The target was a fluoroacetyl-CoA-specific thioesterase-like domain-containing protein from Actinomycetota.

Target sequence: MGLTEGIERTDEFRVEGDLLTDVDGTLPLPVLSTPGMIGMMEWAATSLVRDELPPGHATVGFEVCIKHVGGALEGALCTVTAHLREVIEERKLRFDVEVKEGERTIGVGTHERRVIPVTG

Starting minibinder sequence: QSKAFREMISLYKKFFGPYSFIAGHEVKWRLVEEDGKFFFLLTVDGKDYEYEISESDYIKLATLPQ

Predicted structure:
């Protein structure tokens, strides 16, 4: 059984490219977008459990609930941590997720993924 | 970052629109299939927005890149 509550991983992302937004010029400088931050969180959660799943299974995103509490400028080095908080019936996977720039919190919340068969 | 990851981010940014940077707000999203139609549901501080999306976009958002 590879889906163990309490496992976690931390990944690094440089804030650049498609991760950025200036909200159509509204912001004075480009920052890590909310969807970009969510994508980093989902990447970490997916990656954390990928090799722990039963053969022929994958996860799909079901829900994301977060607050985007800080701005990370273009070029910032951010870390995303996904912590597997709860495994329900080997099917529902609930994560705590957080993005930081050094000690500064950029975003925090929860994410749920569902385990599905991908081979018939 | 893979091509699929970049496509996912691009789709999210499309649906978030003016909410592409939402500092200080609580954000929730879900993917829903109902009656053969596919939806991306976005909630910002309890206010709901519903976007009907193609099956192709639904799969891209749901299966996430590796």
């Amino acid at each position: 059984m590879g889906l163990t509550e309490g496992i976690e991983r931390t990944d690094e992302f440089r804030v650049e490219g498609d991760l950025l937004t200036d909200v159509d010029g509204t912001l004075p400088l480009p920052v890590l977008s909310t969807p970009g931050m969510i994508g980093m969180m989902e990447w970490a959660a997916t990656s954390l459990v990928r090799d722990e799943l039963p053969p022929g299974h994958a996860t799909v995103g079901f829900e994301v609930c977060i607050k985007h509490v800080g701005g990370a400028l273009e070029g910032a080095l951010c870390t995303v941590t996904a912590h597997l908080r709860e495994v329900i019936e080997e099917r529902k996977l609930r994560f705590d997720v957080e993005v930081k720039e050094g000690e500064r919190t950029i975003g925090v919340g929860t994410h749920e993924r569902r385990v599905i068969p991908v081979t018939g | 970052q893979s091509k699929a990851f970049r496509e996912m981010i691009s789709l999210y940014k499309k649906f978030f629109g003016p909410y592409s940077f939402i500092a200080g707000h609580e954000v929730k999203w879900r993917l829903v299939e109902e009656d053969g139609k596919f939806f991306f549901l976005l909630t910002v501080d309890g206010k709901d927005y519903e976007y009907e999306i193609s099956e192709s976009d639904y799969i891209k958002l749901a299966t996430l890149p590796q």

All structures and outcomes here were computed with a structural model, so they are plausible predictions that no measurement has verified.

## Step 1: Pro18 and Gln66

Swapping binder Pro18 to Lys and Gln66 to Ser left predicted binding about the same. Either residue at loop position 18 only grazed target Val23. Gln66 had hydrogen-bonded to target Ser47 and Arg50, whereas the shorter serine scarcely reached the arginine, suggesting that those bonds added little. The starting design remained the template, the best design so far and the basis for the next swaps.

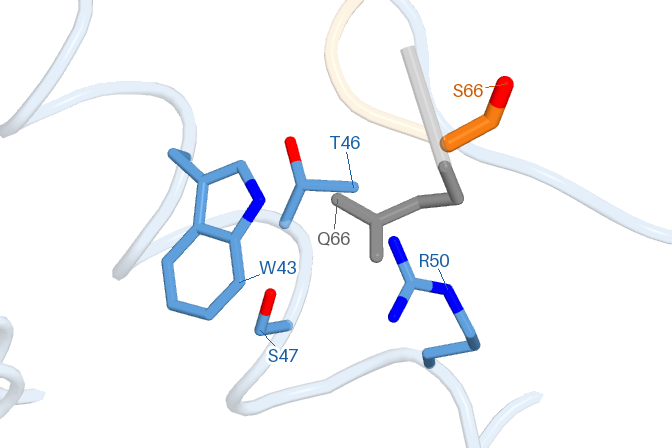
Binder Gln66 to Ser near target Ser47 and Arg50, with the old side chain gray, the new one orange and target residues blue. These views use one predicted model apiece and draw its polar contacts as dashes; the text counts only contacts that most of the models share.

## Step 2: Ile9, Val27 and Arg30

Together, Ile9 to His, Val27 to Tyr and Arg30 to Asn were expected to hurt. In the template, Ile9 lay against target Asp18 and Gly36, Val27 against target Ile66, and Arg30 against target Glu63. The variant could not be placed reliably on the target, so its contacts offered no explanation.

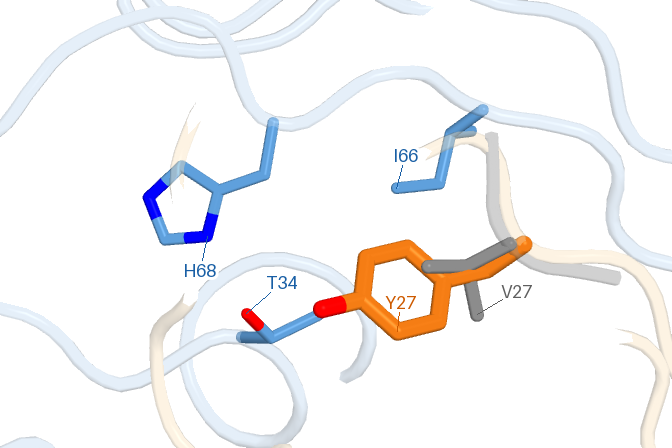
Binder Val27 to Tyr, with target Thr34, Ile66 and His68.

## Step 3: Tyr12, Gly24 and Trp29

With Tyr12 to Phe, Gly24 to Leu and Trp29 to Gly, the design was less likely to bind, by the model. Tyr12 had hydrogen-bonded to target Glu42, while Gly24 and Trp29 had paired with the backbone of target His68 and Val64. Phenylalanine lacks tyrosine's hydroxyl, and glycine tends to loosen strands, but the variant's placement was too uncertain to single out a cause.

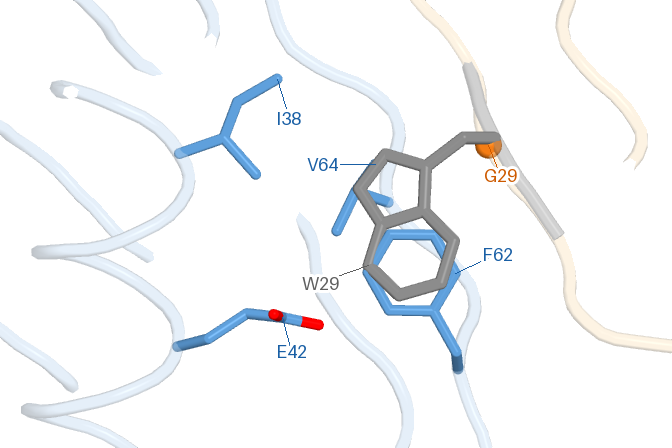
Binder Trp29 to Gly, with target Ile38, Glu42, Phe62 and Val64.

## Step 4: Trp29

The single swap Trp29 to Val greatly improved predicted binding. Tryptophan had pressed against target Ile38, Glu42 and Val64; valine gave up that packing but kept the backbone hydrogen bond to Val64. In the binder's first helix, Phe5 gained contact with target Met40, and Ile9 with target Leu19 and Gly39. A smaller side chain that favors strands may have let the helix settle better. This variant became the template.

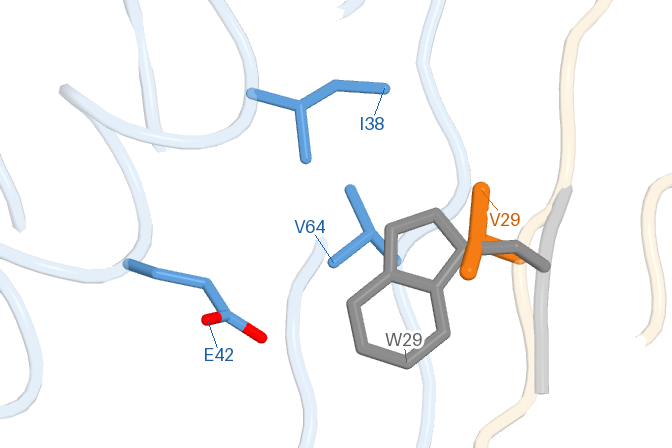
Binder Trp29 to Val, with target Ile38, Glu42 and Val64.

## Step 5: Met8, Ser20 and Phe21

Met8 to Lys, Ser20 to Ala and Phe21 to Asp gave what was expected to be a stronger binder. Lys8 exchanged methionine's contact with target Gly39 for a salt bridge to target Glu42. Phe21 had rested on target Val31, His68 and Gly71, but Asp21 instead took over Ser20's hydrogen bonds to target Thr21 and the Thr34 backbone, leaving Ala20 hardly engaged. The charge pair, the rearranged loop or both could have helped, and all three swaps entered the template.

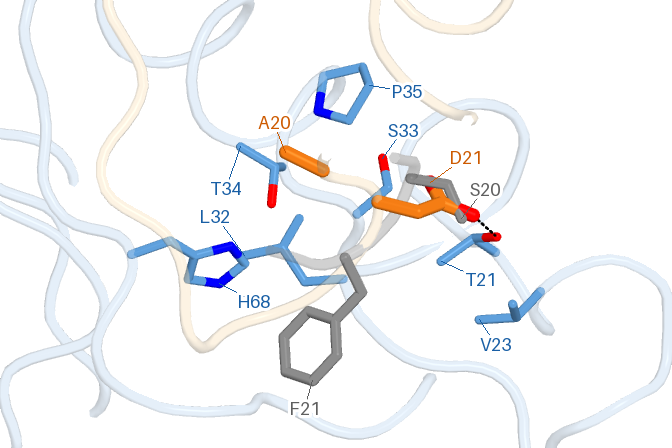
Binder Phe21 to Asp and Ser20 to Ala, with target Thr21, Thr34, Pro35 and His68.

## Step 6: Phe5 and Arg6

After Phe5 to Glu and Arg6 to His, predicted binding was sharply reduced. Phe5 had nestled among target Phe13, Leu19, Gly39 and Trp43, of which glutamate reached only Trp43. His6 made a hydrogen bond to target Asp18 where arginine had made a salt bridge. Placing a charge in a hydrophobic patch was probably costly, though the lost ion pair may also have mattered.

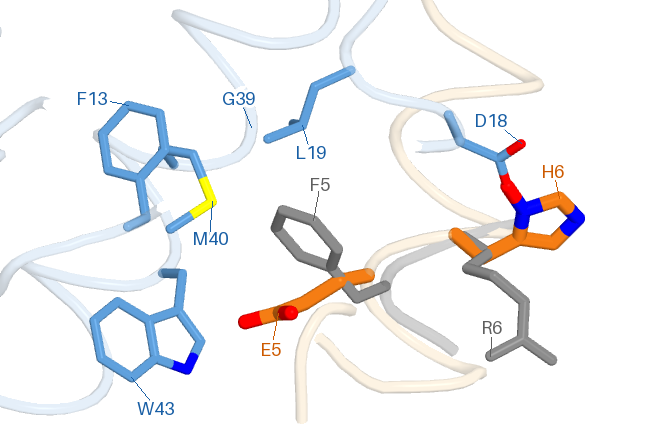
Binder Phe5 to Glu and Arg6 to His, with target Phe13, Asp18, Leu19 and Trp43.

## Step 7: Lys8 and Leu64

Lys8 to Glu, paired with Leu64 to Arg, was expected to hurt badly. Glu8 put a negative charge beside target Glu42, turning an attraction into a likely repulsion. Arg64 kept leucine's contacts with target Trp43 and Thr46 and also touched Glu42, but lost a backbone hydrogen bond to target Arg50. Repulsion was the simplest reading, although neither swap was tested alone.

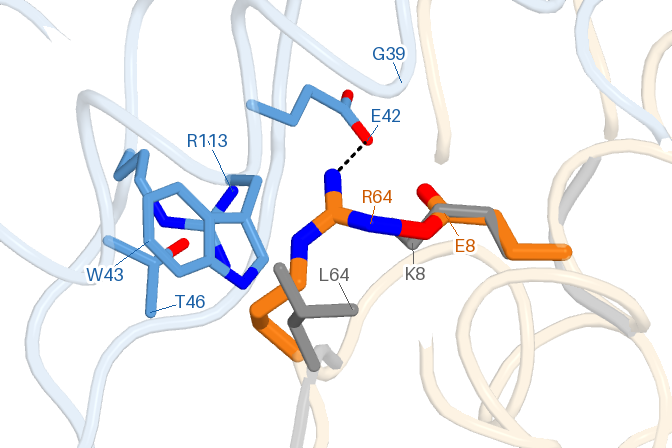
Binder Leu64 to Arg and Lys8 to Glu, with target Glu42, Trp43 and Thr46.

## Step 8: His25

His25 to Gln made binding less likely, by the model. Both residues formed the same backbone hydrogen bond from the binder's first strand to target His68, and no contact disappeared elsewhere. The contacts did not explain this result, and the template kept histidine.

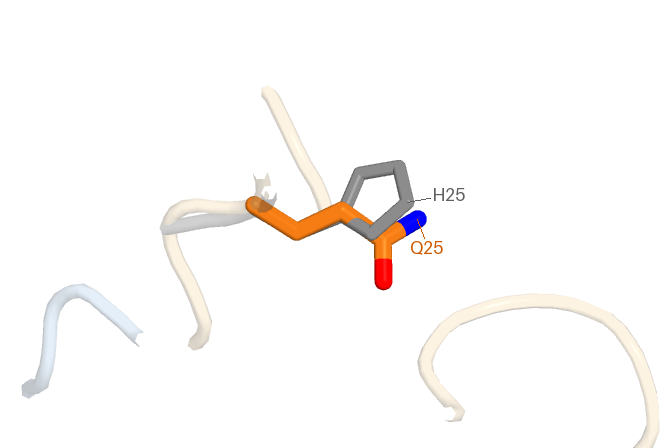
Binder His25 to Gln, with no target residue near enough to be drawn.

## Step 9: Ala20 and Val29

The variant with Ala20 to Ile and Val29 to Trp was expected to be a much weaker binder. Ile20 lost alanine's faint touch on target Thr34 and Pro35. Trp29 kept its backbone bond and spread along target Gly61 through Val64, while binder Ala23 lost a hydrogen bond to target His68. Despite the accompanying swap, this agreed with step 4: bulk at position 29 seemed to fit poorly, even when it touched more of the target.

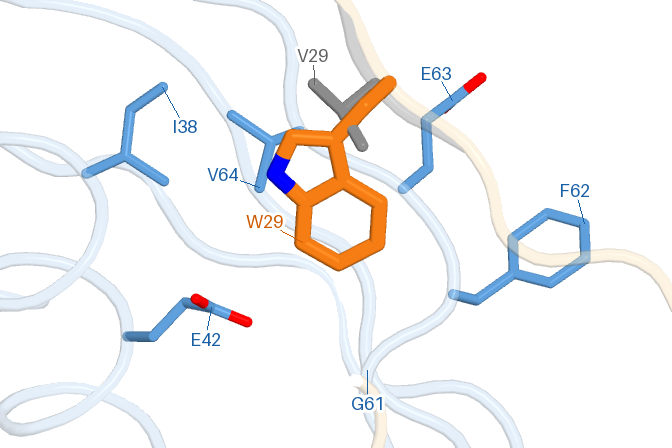
Binder Val29 to Trp, with target Gly61, Phe62, Glu63 and Val64.

## Step 10: Phe16 and Asp21

Phe16 to Ile and Asp21 to Gln were together expected to help. Phe16 had touched target Thr34, Pro35 and Ile38, whereas isoleucine touched only Pro35. Gln21 preserved the hydrogen bonds to target Thr21 and Thr34, bonded further with Thr34 and reached target Val23. Either a trimmer helix residue or a longer polar loop residue could have been responsible. Both joined the template.

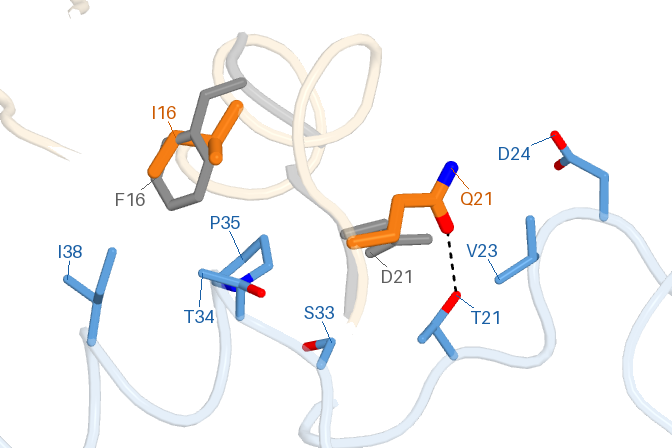
Binder Asp21 to Gln and Phe16 to Ile, with target Thr21, Val23, Thr34 and Pro35.

## Step 11: Phe5 and Glu26

Swapping Phe5 to Tyr and Glu26 to Trp reduced predicted binding. Tyr5 hydrogen-bonded to the backbone of target Gly39 and Met40 but left target Phe13 and Leu19. Trp26 added contact with target Cys65 while removing a negative charge beside target Lys67. The new contacts apparently did not repay the lost hydrophobic packing or charge complementarity.

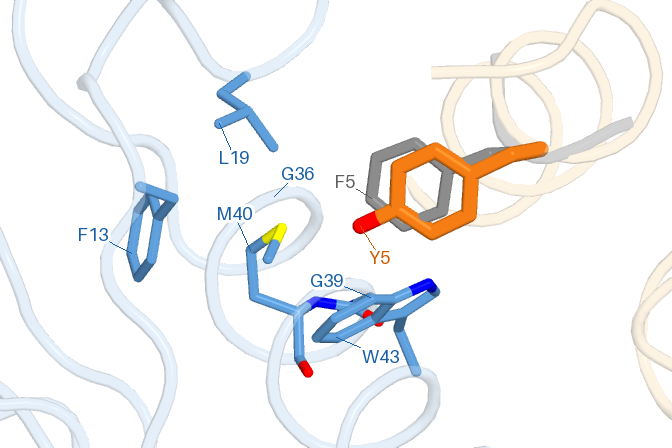
Binder Phe5 to Tyr, with target Phe13, Leu19, Gly39, Met40 and Trp43.

## Step 12: Gly17, Ala62 and Leu64

Combining Gly17 to Pro, Ala62 to Leu and Leu64 to Ile was expected to yield a weaker binder. Pro17 lost glycine's glancing contact with target Pro35, and proline can strain a helix. Leu62 gained contact with target Phe62 and Ile64 with target Glu42, but these positions lost their backbone hydrogen bonds to target Arg113 and Arg50, respectively. Any of the three swaps could have contributed.

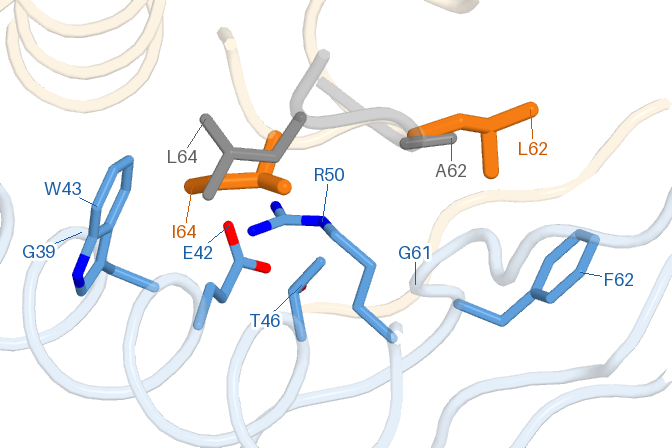
Binder Ala62 to Leu and Leu64 to Ile, with target Glu42, Trp43, Arg50 and Phe62.

## Step 13: Pro18, Gln21 and Phe38

With Pro18 to Lys, Gln21 to Asp and Phe38 to Tyr, predicted binding was essentially unchanged, and the template stood. Binder positions 18 and 38 had no lasting contact with the target before or after. Asp21 no longer reached target Val23 but still hydrogen-bonded to target Thr21 and Thr34. Either polar residue seemed adequate, hinting, without proving, that Ile16 had mattered in step 10.

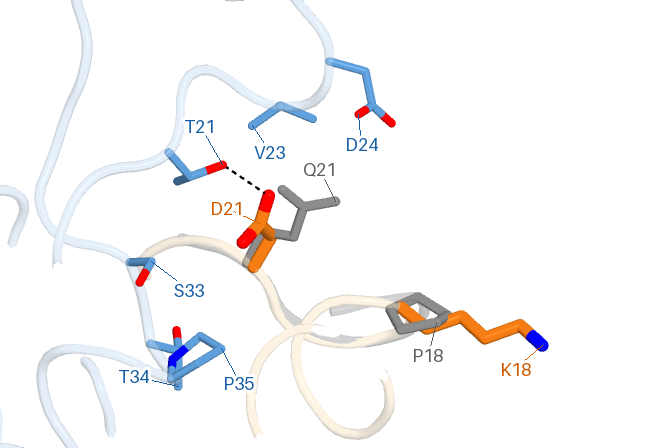
Binder Gln21 to Asp and Pro18 to Lys, with target Thr21, Val23 and Thr34.

## Step 14: Ile9

On its own, Ile9 to Tyr made the design far less likely to bind, by the model. Isoleucine had fitted against target Asp18 and Gly36; tyrosine kept Asp18 but traded Gly36 for Leu19. Binder Phe5 also lost contact with target Phe13. A glycine on the target lets a neighboring helix approach closely, and the large ring probably disturbed that fit.

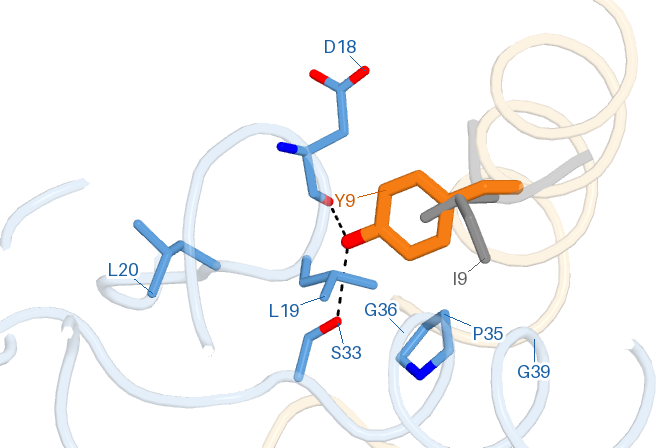
Binder Ile9 to Tyr, with target Asp18, Leu19 and Gly36.

## Step 15: Val27

Val27 to Lys caused a large drop in predicted binding. The backbone bond to target Ile66 survived, but valine's packing against that residue vanished as lysine hydrogen-bonded to target Thr34. Binder Ala23 also lost its hydrogen bond to target His68. The site appeared to favor a compact hydrophobic side chain over a long, charged one.

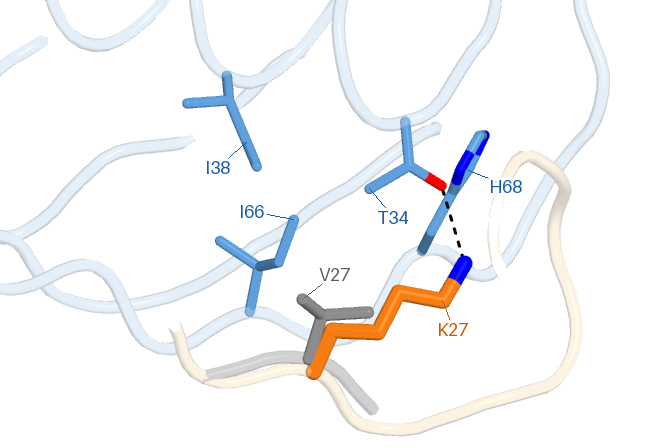
Binder Val27 to Lys, with target Thr34, Ile38, Ile66 and His68.

## Step 16: Gln21 and Lys28

The swaps Gln21 to Tyr and Lys28 to Met were expected to hurt. Tyr21 kept the backbone pairing with target Thr34 but lost the hydrogen bond to target Thr21. Met28 still lay against target Glu63 and Cys65, without lysine's salt bridge to Glu63. That bridge had disappeared in step 1 at no evident cost, which pointed tentatively toward position 21.

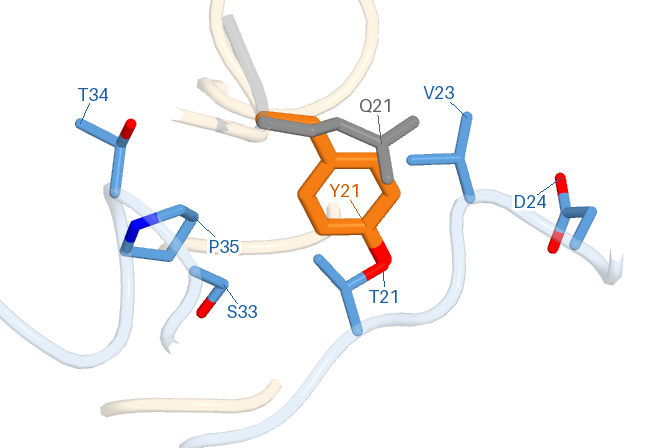
Binder Gln21 to Tyr, with target Thr21, Val23 and Thr34.

## Step 17: Phe5, Tyr12 and Arg30

A design carrying Phe5 to Ile, Tyr12 to Ile and Arg30 to Asn was expected to be a far weaker binder. Ile5 missed target Phe13 and Leu19, Ile12 lost target Ile38 and the hydrogen bond to target Glu42, and Asn30 could not form arginine's salt bridge with target Glu63. Each shorter side chain gave something up, so the cost may have been shared.

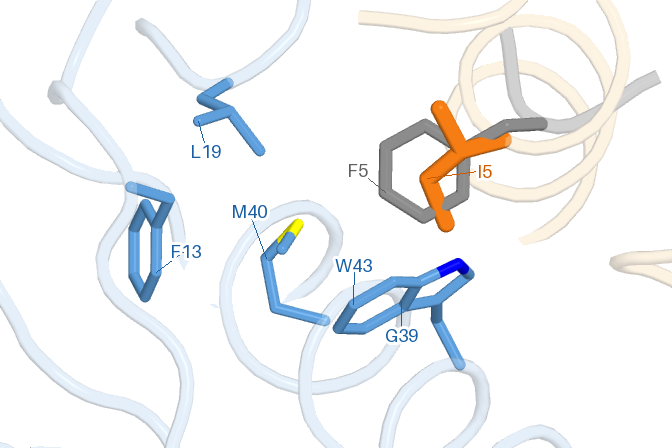
Binder Phe5 to Ile, with target Phe13, Leu19, Gly39 and Trp43.

## Step 18: Lys13

Lys13 to Gln made no appreciable difference to predicted binding. Glutamine stayed against target Pro35 but dropped lysine's hydrogen bonds to the backbone of target Asp18 and Leu20. Those bonds seemed dispensable, perhaps because water could replace them. The template retained lysine.

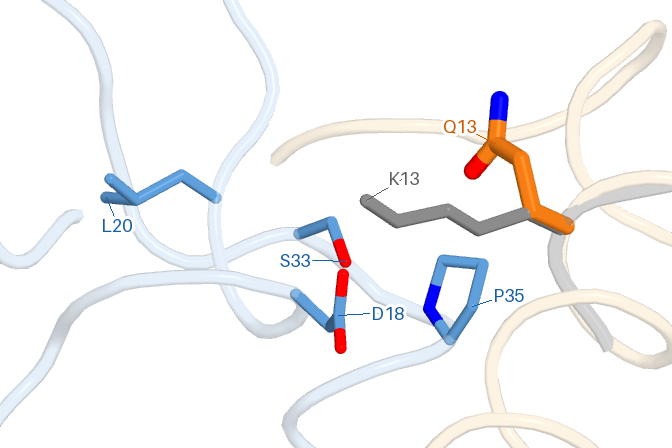
Binder Lys13 to Gln, with target Asp18, Leu20 and Pro35.

## What the predictions favored

The best design was the template from step 10, predicted to bind much better than the starting design. It carried Met8 to Lys, Phe16 to Ile, Ser20 to Ala, Phe21 to Gln and Trp29 to Val.

Final minibinder sequence: QSKAFREKISLYKKFIGPYAQIAGHEVKVRLVEEDGKFFFLLTVDGKDYEYEISESDYIKLATLPQ

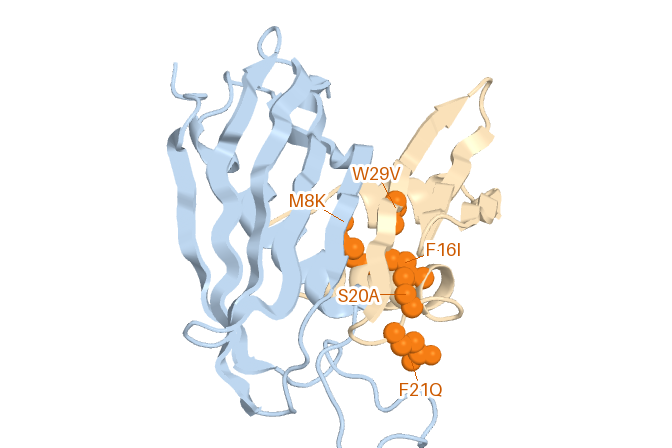
The whole final complex, with the target pale blue, the binder pale orange and side chains that differ from the start as orange spheres.

The predictions favored a binder strand whose backbone paired with the target strand from Phe62 to His68. Valine suited binder positions 27 and 29, and single swaps argued strongly against lysine at 27 and tryptophan at 29. Histidine was preferred to glutamine at 25, for unclear reasons.

On the binder's first helix, the model favored Phe5 in the hydrophobic patch of target Phe13, Leu19 and Trp43, and a compact Ile9 against target Gly36, where tyrosine fared badly. Better designs also placed Tyr12 by target Glu42 and met target Asp18, Glu42 and Glu63 with positive charges at binder positions 6, 8 and 30. They held glutamine or aspartate at 21 to hydrogen-bond with target Thr21, and kept Ala62 and Leu64 against target Val60 and Trp43. Apart from Ile9, these preferences came from combined swaps and were less certain.

Binder positions 13, 18, 38 and 66 tolerated the swaps tried. Overall, the predictions argued for avoiding bulky rings at closely fitting sites, charges in hydrophobic patches and an acidic side chain beside target Glu42.